The target is an RHS repeat-associated core domain-containing protein from Akkermansia.

Target sequence: MKTSTGIWTVTYNAENRPVKFESEDGGTTVECAYDSMGRRFEKKVTVGGTTGFHARYLYRDYLQVAECDLTGETPALVCSYLWDPSEPEATRVLAMTRWEANGTQVKEHLYCMHDAMKNVTSLFGEARGRRALYEYRPYGGLVTSEGNMAQENKFRFSSEYMDDELGLIYYNYRHLNPHDGRWISRDPIMEQGGWNLFAFVKIMV

Starting nanobody, numbered sequentially along the chain: QVQLQESGGGLVQPGGSLRLSCAASGSNFPILTMGWYRQPPGKQREWVATINILGRTDYADSVKGRFAISRDNAKNTVYLQMNDLKPEDTAVYYCNARRYYKESWGQGTQVTVSS

In silico complex, binder last:
Amino acid sequence: MKTSTGIWTVTYNAENRPVKFESEDGGTTVECAYDSMGRRFEKKVTVGGTTGFHARYLYRDYLQVAECDLTGETPALVCSYLWDPSEPEATRVLAMTRWEANGTQVKEHLYCMHDAMKNVTSLFGEARGRRALYEYRPYGGLVTSEGNMAQENKFRFSSEYMDDELGLIYYNYRHLNPHDGRWISRDPIMEQGGWNLFAFVKIMV
Amino acid sequence: QVQLQESGGGLVQPGGSLRLSCAASGSNFPILTMGWYRQPPGKQREWVATINILGRTDYADSVKGRFAISRDNAKNTVYLQMNDLKPEDTAVYYCNARRYYKESWGQGTQVTVSS
């Protein structure tokens, strides 16, 4: 599988969710774990045999509300998210809260600006000007990514989680590859649709 | 705890070039997101460039196309190649290492662009 970050060998679980990505050179491994609702609750990145990133994700329904760092002795809250309280299907991330190293004190709030498609276009903090700027290709590939918070903020295209290590966008049940505009696995609901959901999802992406 | 030491600053004429280095110790360098910031005289520290653990780079608009960040994981070192330097690039340049909520800063190296 080819993405903007390289060529990956993907291992799937019995529910057709990707659980392991191995880089072509064998230097990087990305592992994902899923809960009983099929939500990705854990991601681990290993570089040269050393864990470089290990996060647990907390959800309210299918909205990620927190990320915890697991690389230390105990989980530490590192960021949390405020979502538009409108209907779940049309929601957007409104704010990102960064937490101090103790995980109990707020470091800062960053506020999201959006376009009509709910893509995050900018982040602003009260004490500083624009902290991130994003511009996108039709399938979510970045044309522009600027600012000292551009890499730390993960919610970008469609207010969905951008996986920078993989070059993929996580849409609750599956990953979109912006490099080629394709899903890396089948939609879990495709077998039950009255319409041809394959063609519908393909057109909408 | 990561310890960072910058070097390579100095006086240079407008249009000239410098390469800054930042040596890291006390942690596993390949898992760190590295960056450069600068503090111009009488102004607040501002972001310049970032390089993540996979080598992806990002730049402030004011330096894009003139500056290049790179890393050498074998030497535990991050670099900032600065080309086409302008007087407004005059600042103390700081190396930054980041892993989630943890940040570490170097002591800084002075860059002065003046004729």

All structures and binding effects here are computed estimates that only experiments could confirm.

## Variant 1: positions 98 and 100

Swapping the binder's arginine 98 to glutamate and tyrosine 100 to glycine was predicted to be harmful. These swaps reversed a charge and removed a ring in CDR3, the third binding loop. Neither design docked convincingly, so contacts offered no explanation, and the start remained the running best.

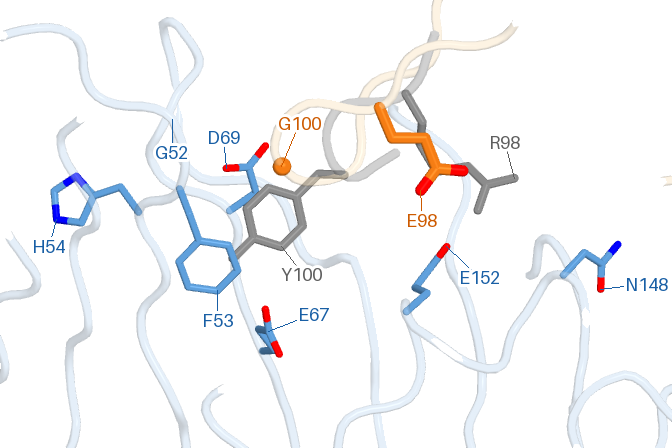
Arginine 98 to glutamate and tyrosine 100 to glycine near target Phe53, Asp69 and Glu152, with old side chains gray, new ones orange and target residues blue. In every panel, a dashed line is a polar contact in that particular model; the text counts only contacts that most of the models share.

## Variant 2: positions 58 and 101

Changing aspartate 58 to histidine in CDR2 and tyrosine 101 to leucine in CDR3 was inferior by the score. The nanobody still had no reliable placement, leaving the cause unknown.

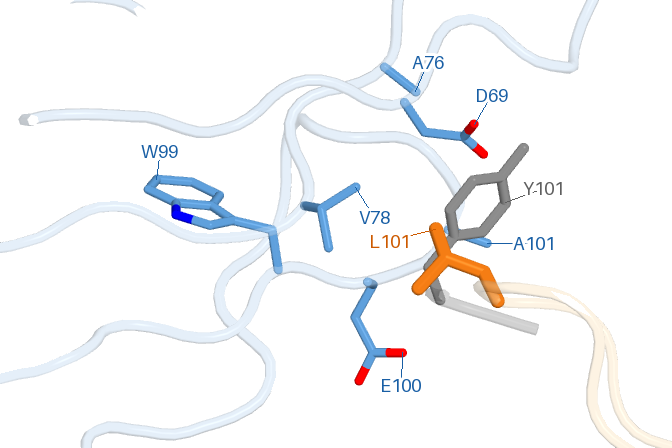
Tyrosine 101 to leucine, with target Asp69, Ala76 and Val78.

## Variant 3: positions 33, 100 and 103

Threonine 33 to methionine in CDR1, with tyrosine 100 to leucine and glutamate 103 to asparagine in CDR3, gave an expected weaker binder. Without a trustworthy interface, no individual swap could be blamed.

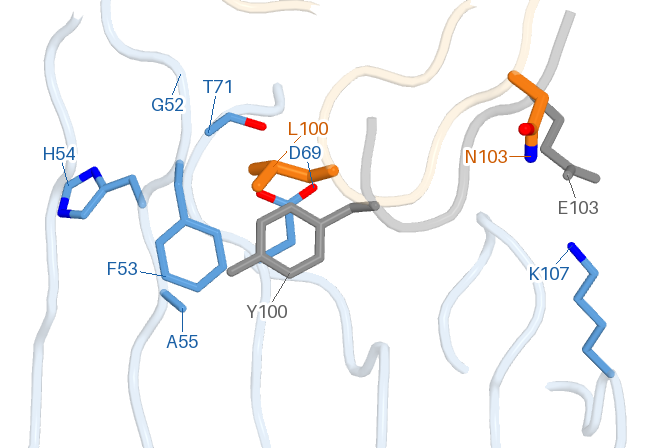
Tyrosine 100 to leucine and glutamate 103 to asparagine, with target Phe53, Asp69 and Lys107.

## Variant 4: positions 56 and 57

In CDR2, arginine 56 to tyrosine and threonine 57 to histidine were together predicted to be damaging. Two rings came in and a positive charge left, but the binding mode stayed unresolved. The start was kept.

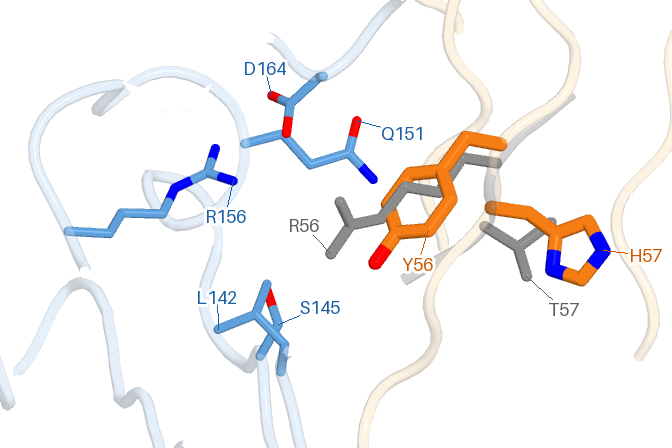
Arginine 56 to tyrosine and threonine 57 to histidine, with target Gln151 and Asp164.

## Variant 5: positions 31 and 53

Isoleucine 31 to valine in CDR1 and isoleucine 53 to methionine in CDR2 were predicted to be advantageous, and became part of the running best. A credible interface now appeared. Binder Val31 rested against target Thr50 and Gly52, while binder Met53 reached target Val45, Val47 and Gly52. Glycine leaves a strand's backbone exposed, and a compact valine paired with a flexible methionine plausibly fitted this shallow, largely nonpolar patch.

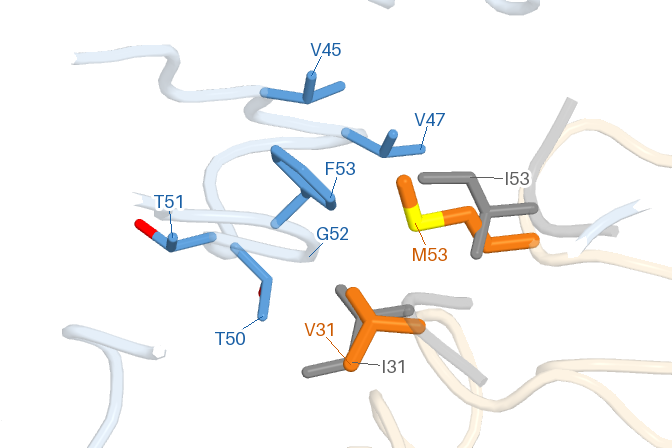
Isoleucine 31 to valine and isoleucine 53 to methionine, with target Val45, Val47, Thr50 and Gly52.

## Variant 6: positions 58 and 100

Aspartate 58 to glutamine and tyrosine 100 to phenylalanine were predicted to destabilize the complex, and were dropped. Binder Gln58 still touched target Gln151, but its hydrogen bonding moved from there to target Ser145. Binder Asn52 also lost its bond to that glutamine. The ring at 100 kept target Phe53 and Asp69 and added Ala55, Glu67 and Val78. The wider packing may not have repaid the lost bonds.

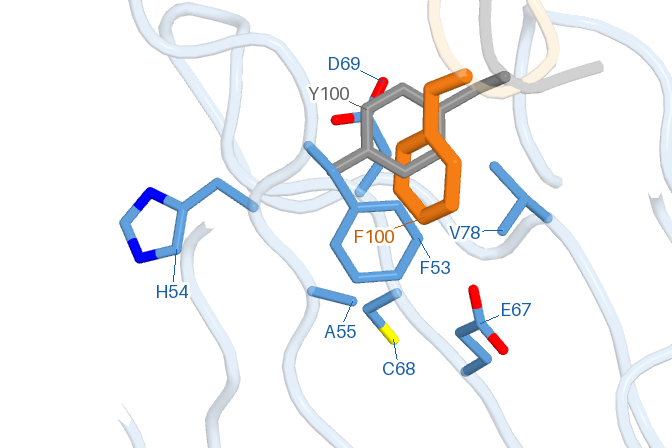
Tyrosine 100 to phenylalanine, with target Phe53, Ala55, Glu67, Asp69 and Val78.

## Variant 7: positions 28, 52 and 58

Asparagine 28 to isoleucine, asparagine 52 to tyrosine and aspartate 58 to asparagine were jointly superior by the score, and were carried forward.

In CDR1, Ile28 settled against target Thr50, which asparagine had only grazed. In CDR2, Tyr52 traded a hydrogen bond to target Gln151 for packing against it and a bond to Glu152. Binder Asn58 left that glutamine for a hydrogen bond to the backbone of target Gly147.

Elsewhere, binder Val31 gained target Val47 and Thr51, and binder Leu54 met target Thr28. A like-charge approach between the two chains' Arg98 residues disappeared, as did a salt bridge from binder Glu103 to target Lys107. Closer nonpolar packing and less repulsion may both have contributed.

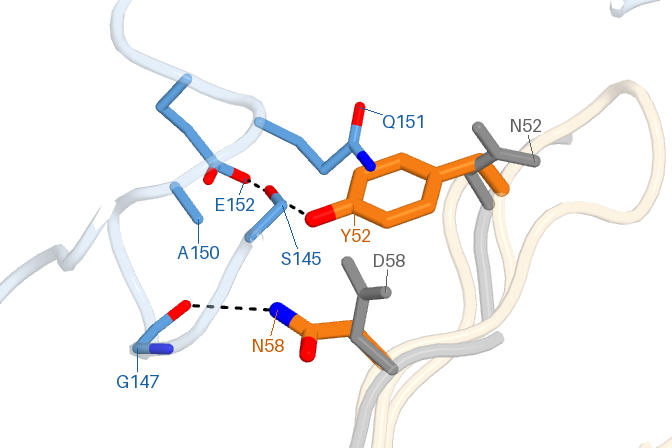
Asparagine 52 to tyrosine and aspartate 58 to asparagine, with target Gly147, Gln151 and Glu152.

## Variant 8: positions 100 and 101

With tyrosine 100 to glycine and tyrosine 101 to methionine, the nanobody was expected to be a much stronger binder, and became the running best.

Binder Tyr100 had lain against target Phe53, Glu67, Asp69 and Val78, hydrogen bonding to Glu67, whereas glycine only brushed Asp69 and Thr71. At 101, tyrosine had touched just target Val78. Methionine added Asp69, Ala76 and Ala101, plus a hydrogen bond from its own backbone to Asp69. Binder Arg99 also gained contact with target Gly52.

Removing the rings perhaps let CDR3 seat methionine among these small nonpolar residues. Glycine 100 had also appeared in variant 1, so its value probably depended on the surrounding sequence.

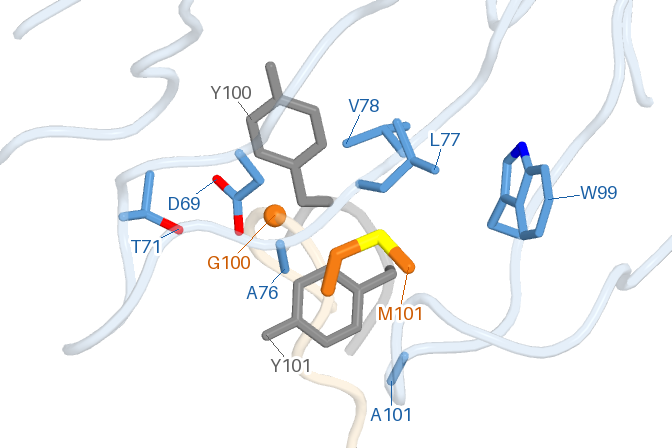
Tyrosine 100 to glycine and tyrosine 101 to methionine, with target Asp69, Thr71, Ala76, Val78 and Ala101.

## Variant 9: positions 31 and 52

Valine 31 to threonine and tyrosine 52 to threonine were predicted to be harmful, and were not kept. Binder Thr31, valine-sized but more polar, held target Thr50 through Gly52 but lost Val47, which binder Met53 picked up. Binder Thr52 scarcely reached target Gln151 and lost the bond to Glu152. Packing by binder Ile28 and Arg99 also fell away, suggesting a general loosening.

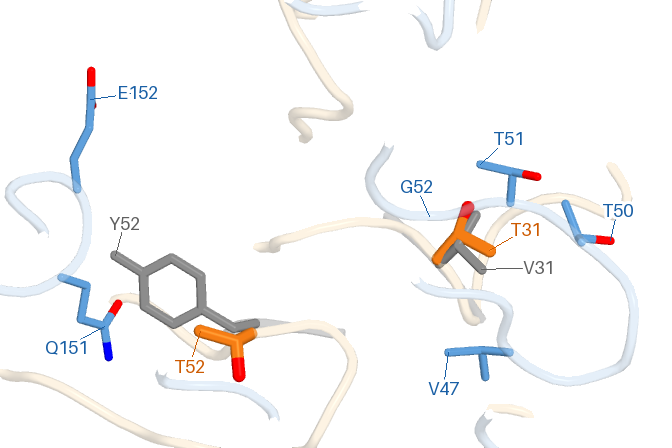
Valine 31 to threonine and tyrosine 52 to threonine, with target Val47, Thr50, Gln151 and Glu152.

## Variant 10: positions 56 and 101

Arginine 56 to lysine and methionine 101 to arginine were predicted to be tolerated, with essentially no change, so the running best stood. Binder Lys56 gained a hydrogen bond to target Gln151, but lost arginine's salt bridge to Asp164 and sat near the like-charged Arg156. Binder Arg101 preserved methionine's backbone bond and nonpolar contacts, adding a salt bridge to target Asp69 and a bond to the Thr74 backbone. Binder Arg99 slipped off target Thr71. Gains and losses may have cancelled.

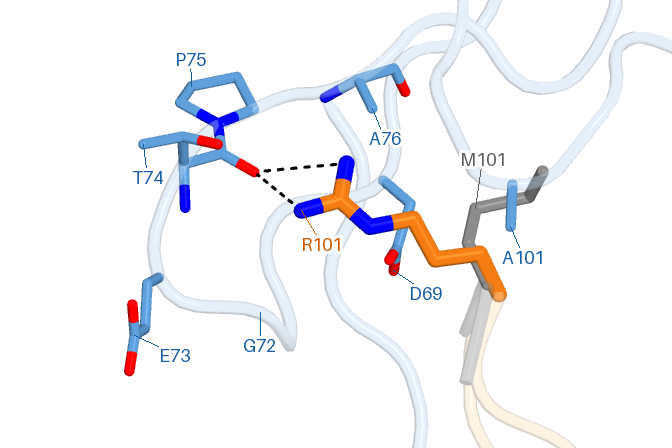
Methionine 101 to arginine, with target Asp69, Thr74, Ala76 and Ala101.

## Variant 11: positions 54, 98 and 99

Leucine 54 to serine, arginine 98 to tyrosine and arginine 99 to lysine were predicted to be severely damaging, and were discarded. No dependable pose remained. Binder Leu54 had leaned on target Thr28 and Glu165, and binder Arg98 had formed a salt bridge with target Glu152. Binder Arg99 had bonded to the backbone of target Thr51 while touching Gly52 and Thr71. Serine offers less surface, tyrosine no charge and lysine fewer hydrogen-bonding options, so any could have mattered.

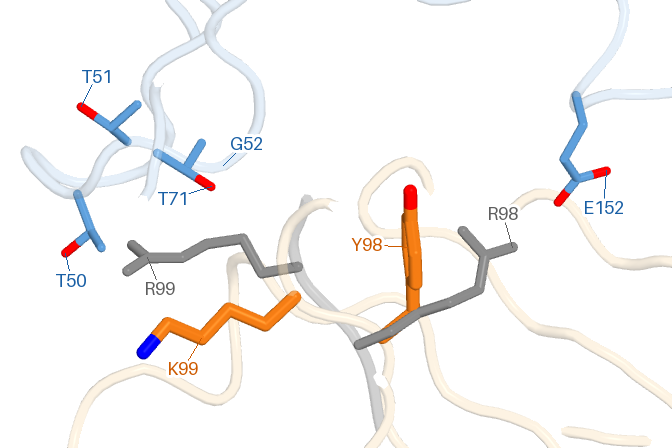
Arginine 98 to tyrosine and arginine 99 to lysine, laid onto the earlier design's pose, with target Thr51, Thr71 and Glu152.

## Variant 12: positions 31 and 99

Valine 31 to glutamine and arginine 99 to serine were far inferior by the score, and were rejected. The docking became uncertain. Both original residues had converged on target Thr51 and Gly52. Glutamine may have been too long and polar there, and serine too short.

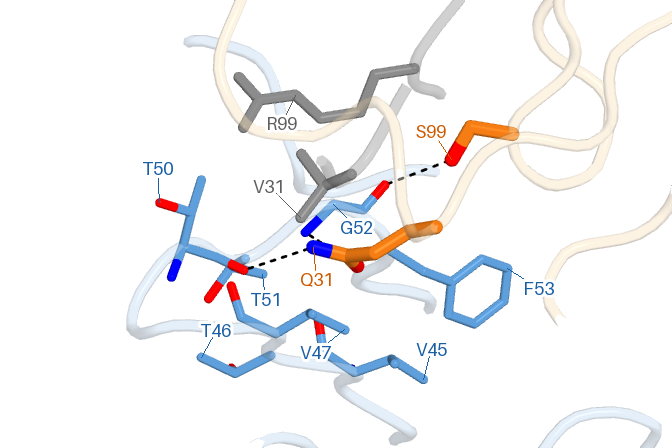
Valine 31 to glutamine and arginine 99 to serine, with target Val47, Thr50, Thr51 and Gly52.

## Variant 13: positions 28, 54 and 98

Isoleucine 28 to alanine, leucine 54 to proline and arginine 98 to tyrosine were predicted to destabilize the complex greatly, and were set aside. The model found no firm placement. Alanine presumably covered less of target Thr50, proline may have distorted CDR2 beside target Thr28 and Glu165, and tyrosine could not replace the salt bridge to target Glu152.

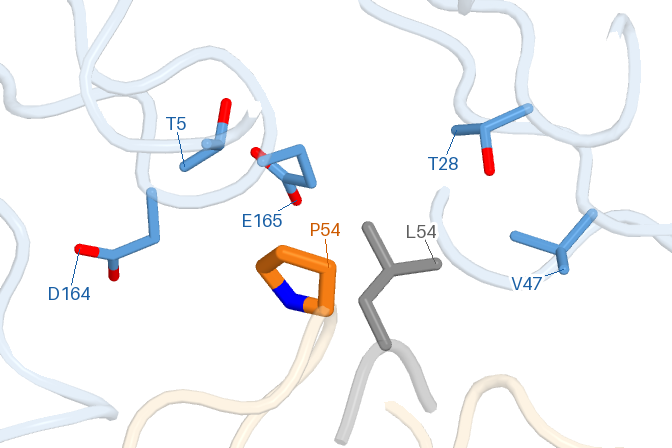
Leucine 54 to proline, with target Thr28, Val47 and Glu165.

## Variant 14: positions 28, 53 and 99

A much weaker binder was expected from isoleucine 28 to leucine, methionine 53 to arginine and arginine 99 to threonine, so the running best stayed. The pose was again unreliable. The swap at 28 was conservative, but binder Arg53 brought charge where methionine had covered target Val45 and Gly52, and binder Thr99 probably lacked arginine's reach.

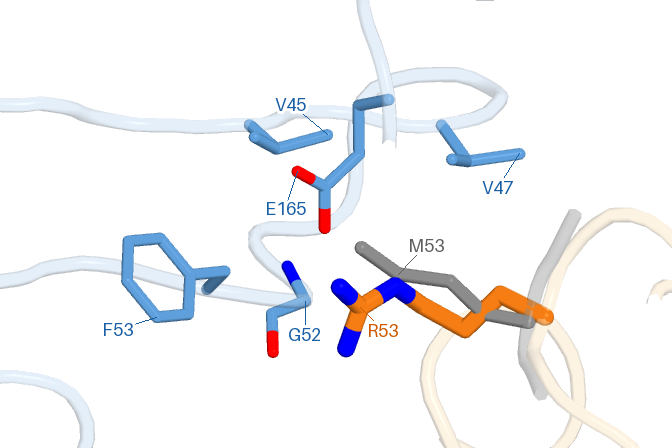
Methionine 53 to arginine, laid onto the earlier design's pose, with target Val45, Val47 and Gly52.

## Variant 15: positions 31 and 99

Valine 31 to alanine with arginine 99 to serine was predicted to be very harmful, and was not adopted. No convincing interface survived. Shortening both side chains likely uncovered the target strand around Gly52. Variant 12 shared the serine and fared similarly, which cast suspicion on position 99 without isolating it.

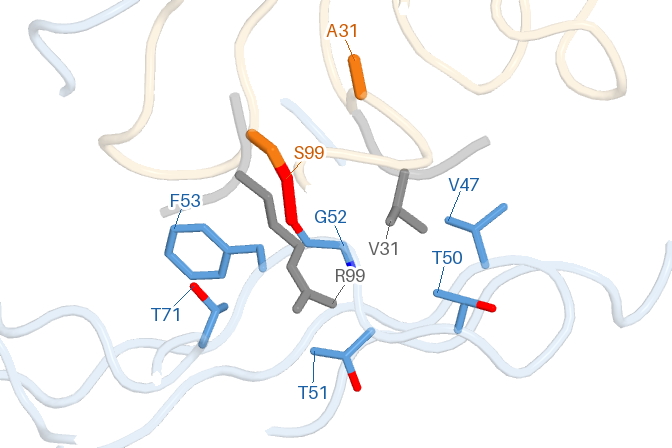
Valine 31 to alanine and arginine 99 to serine, with target Val47, Thr51, Gly52 and Thr71.

## What the predictions favor

Variant 8 was the overall best, combining the swaps of variants 5, 7 and 8. It had a confidently modelled interface and was expected to bind far better than the start.

Final sequence: QVQLQESGGGLVQPGGSLRLSCAASGSIFPVLTMGWYRQPPGKQREWVATIYMLGRTNYADSVKGRFAISRDNAKNTVYLQMNDLKPEDTAVYYCNARRGMKESWGQGTQVTVSS

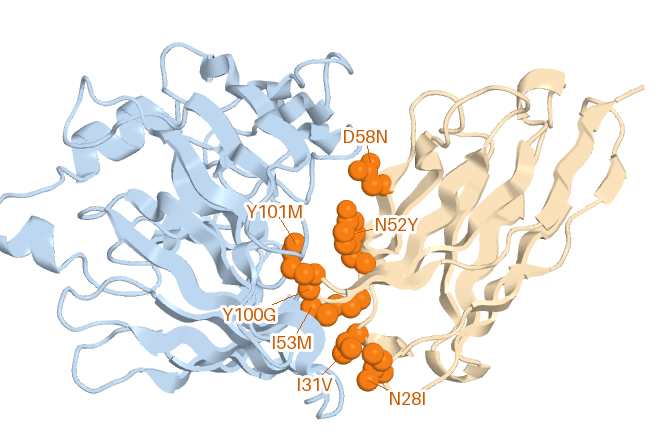
The final complex, with the target pale blue, the binder pale orange and side chains that differ from the start as orange spheres.

The predictions favor nonpolar cover for the target's strands from Val45 to Gly52, supplied by binder Ile28, Val31 and Met53, with Leu54 against target Thr28. In CDR3 they favor glycine at 100 followed by a long, flexible side chain over target Ala76 and Val78: methionine, or possibly arginine.

The polar surface suits binder Tyr52 and Arg98 at target Glu152, Arg56 at target Asp164, and Asn58 at the target's Gly147 backbone. The binder's framework adds Trp47 against target Gly147 and Asn148, and Lys64 paired with target Glu146, although binder Asp61 sits near that same acid.

The predictions argue against replacing binder Arg98 or Arg99, putting polar or charged groups at 31 or 53, shrinking 31, 52 or 54, and keeping both tyrosines at 100 and 101. Every variant combined swaps, so each single-position preference remains an inference.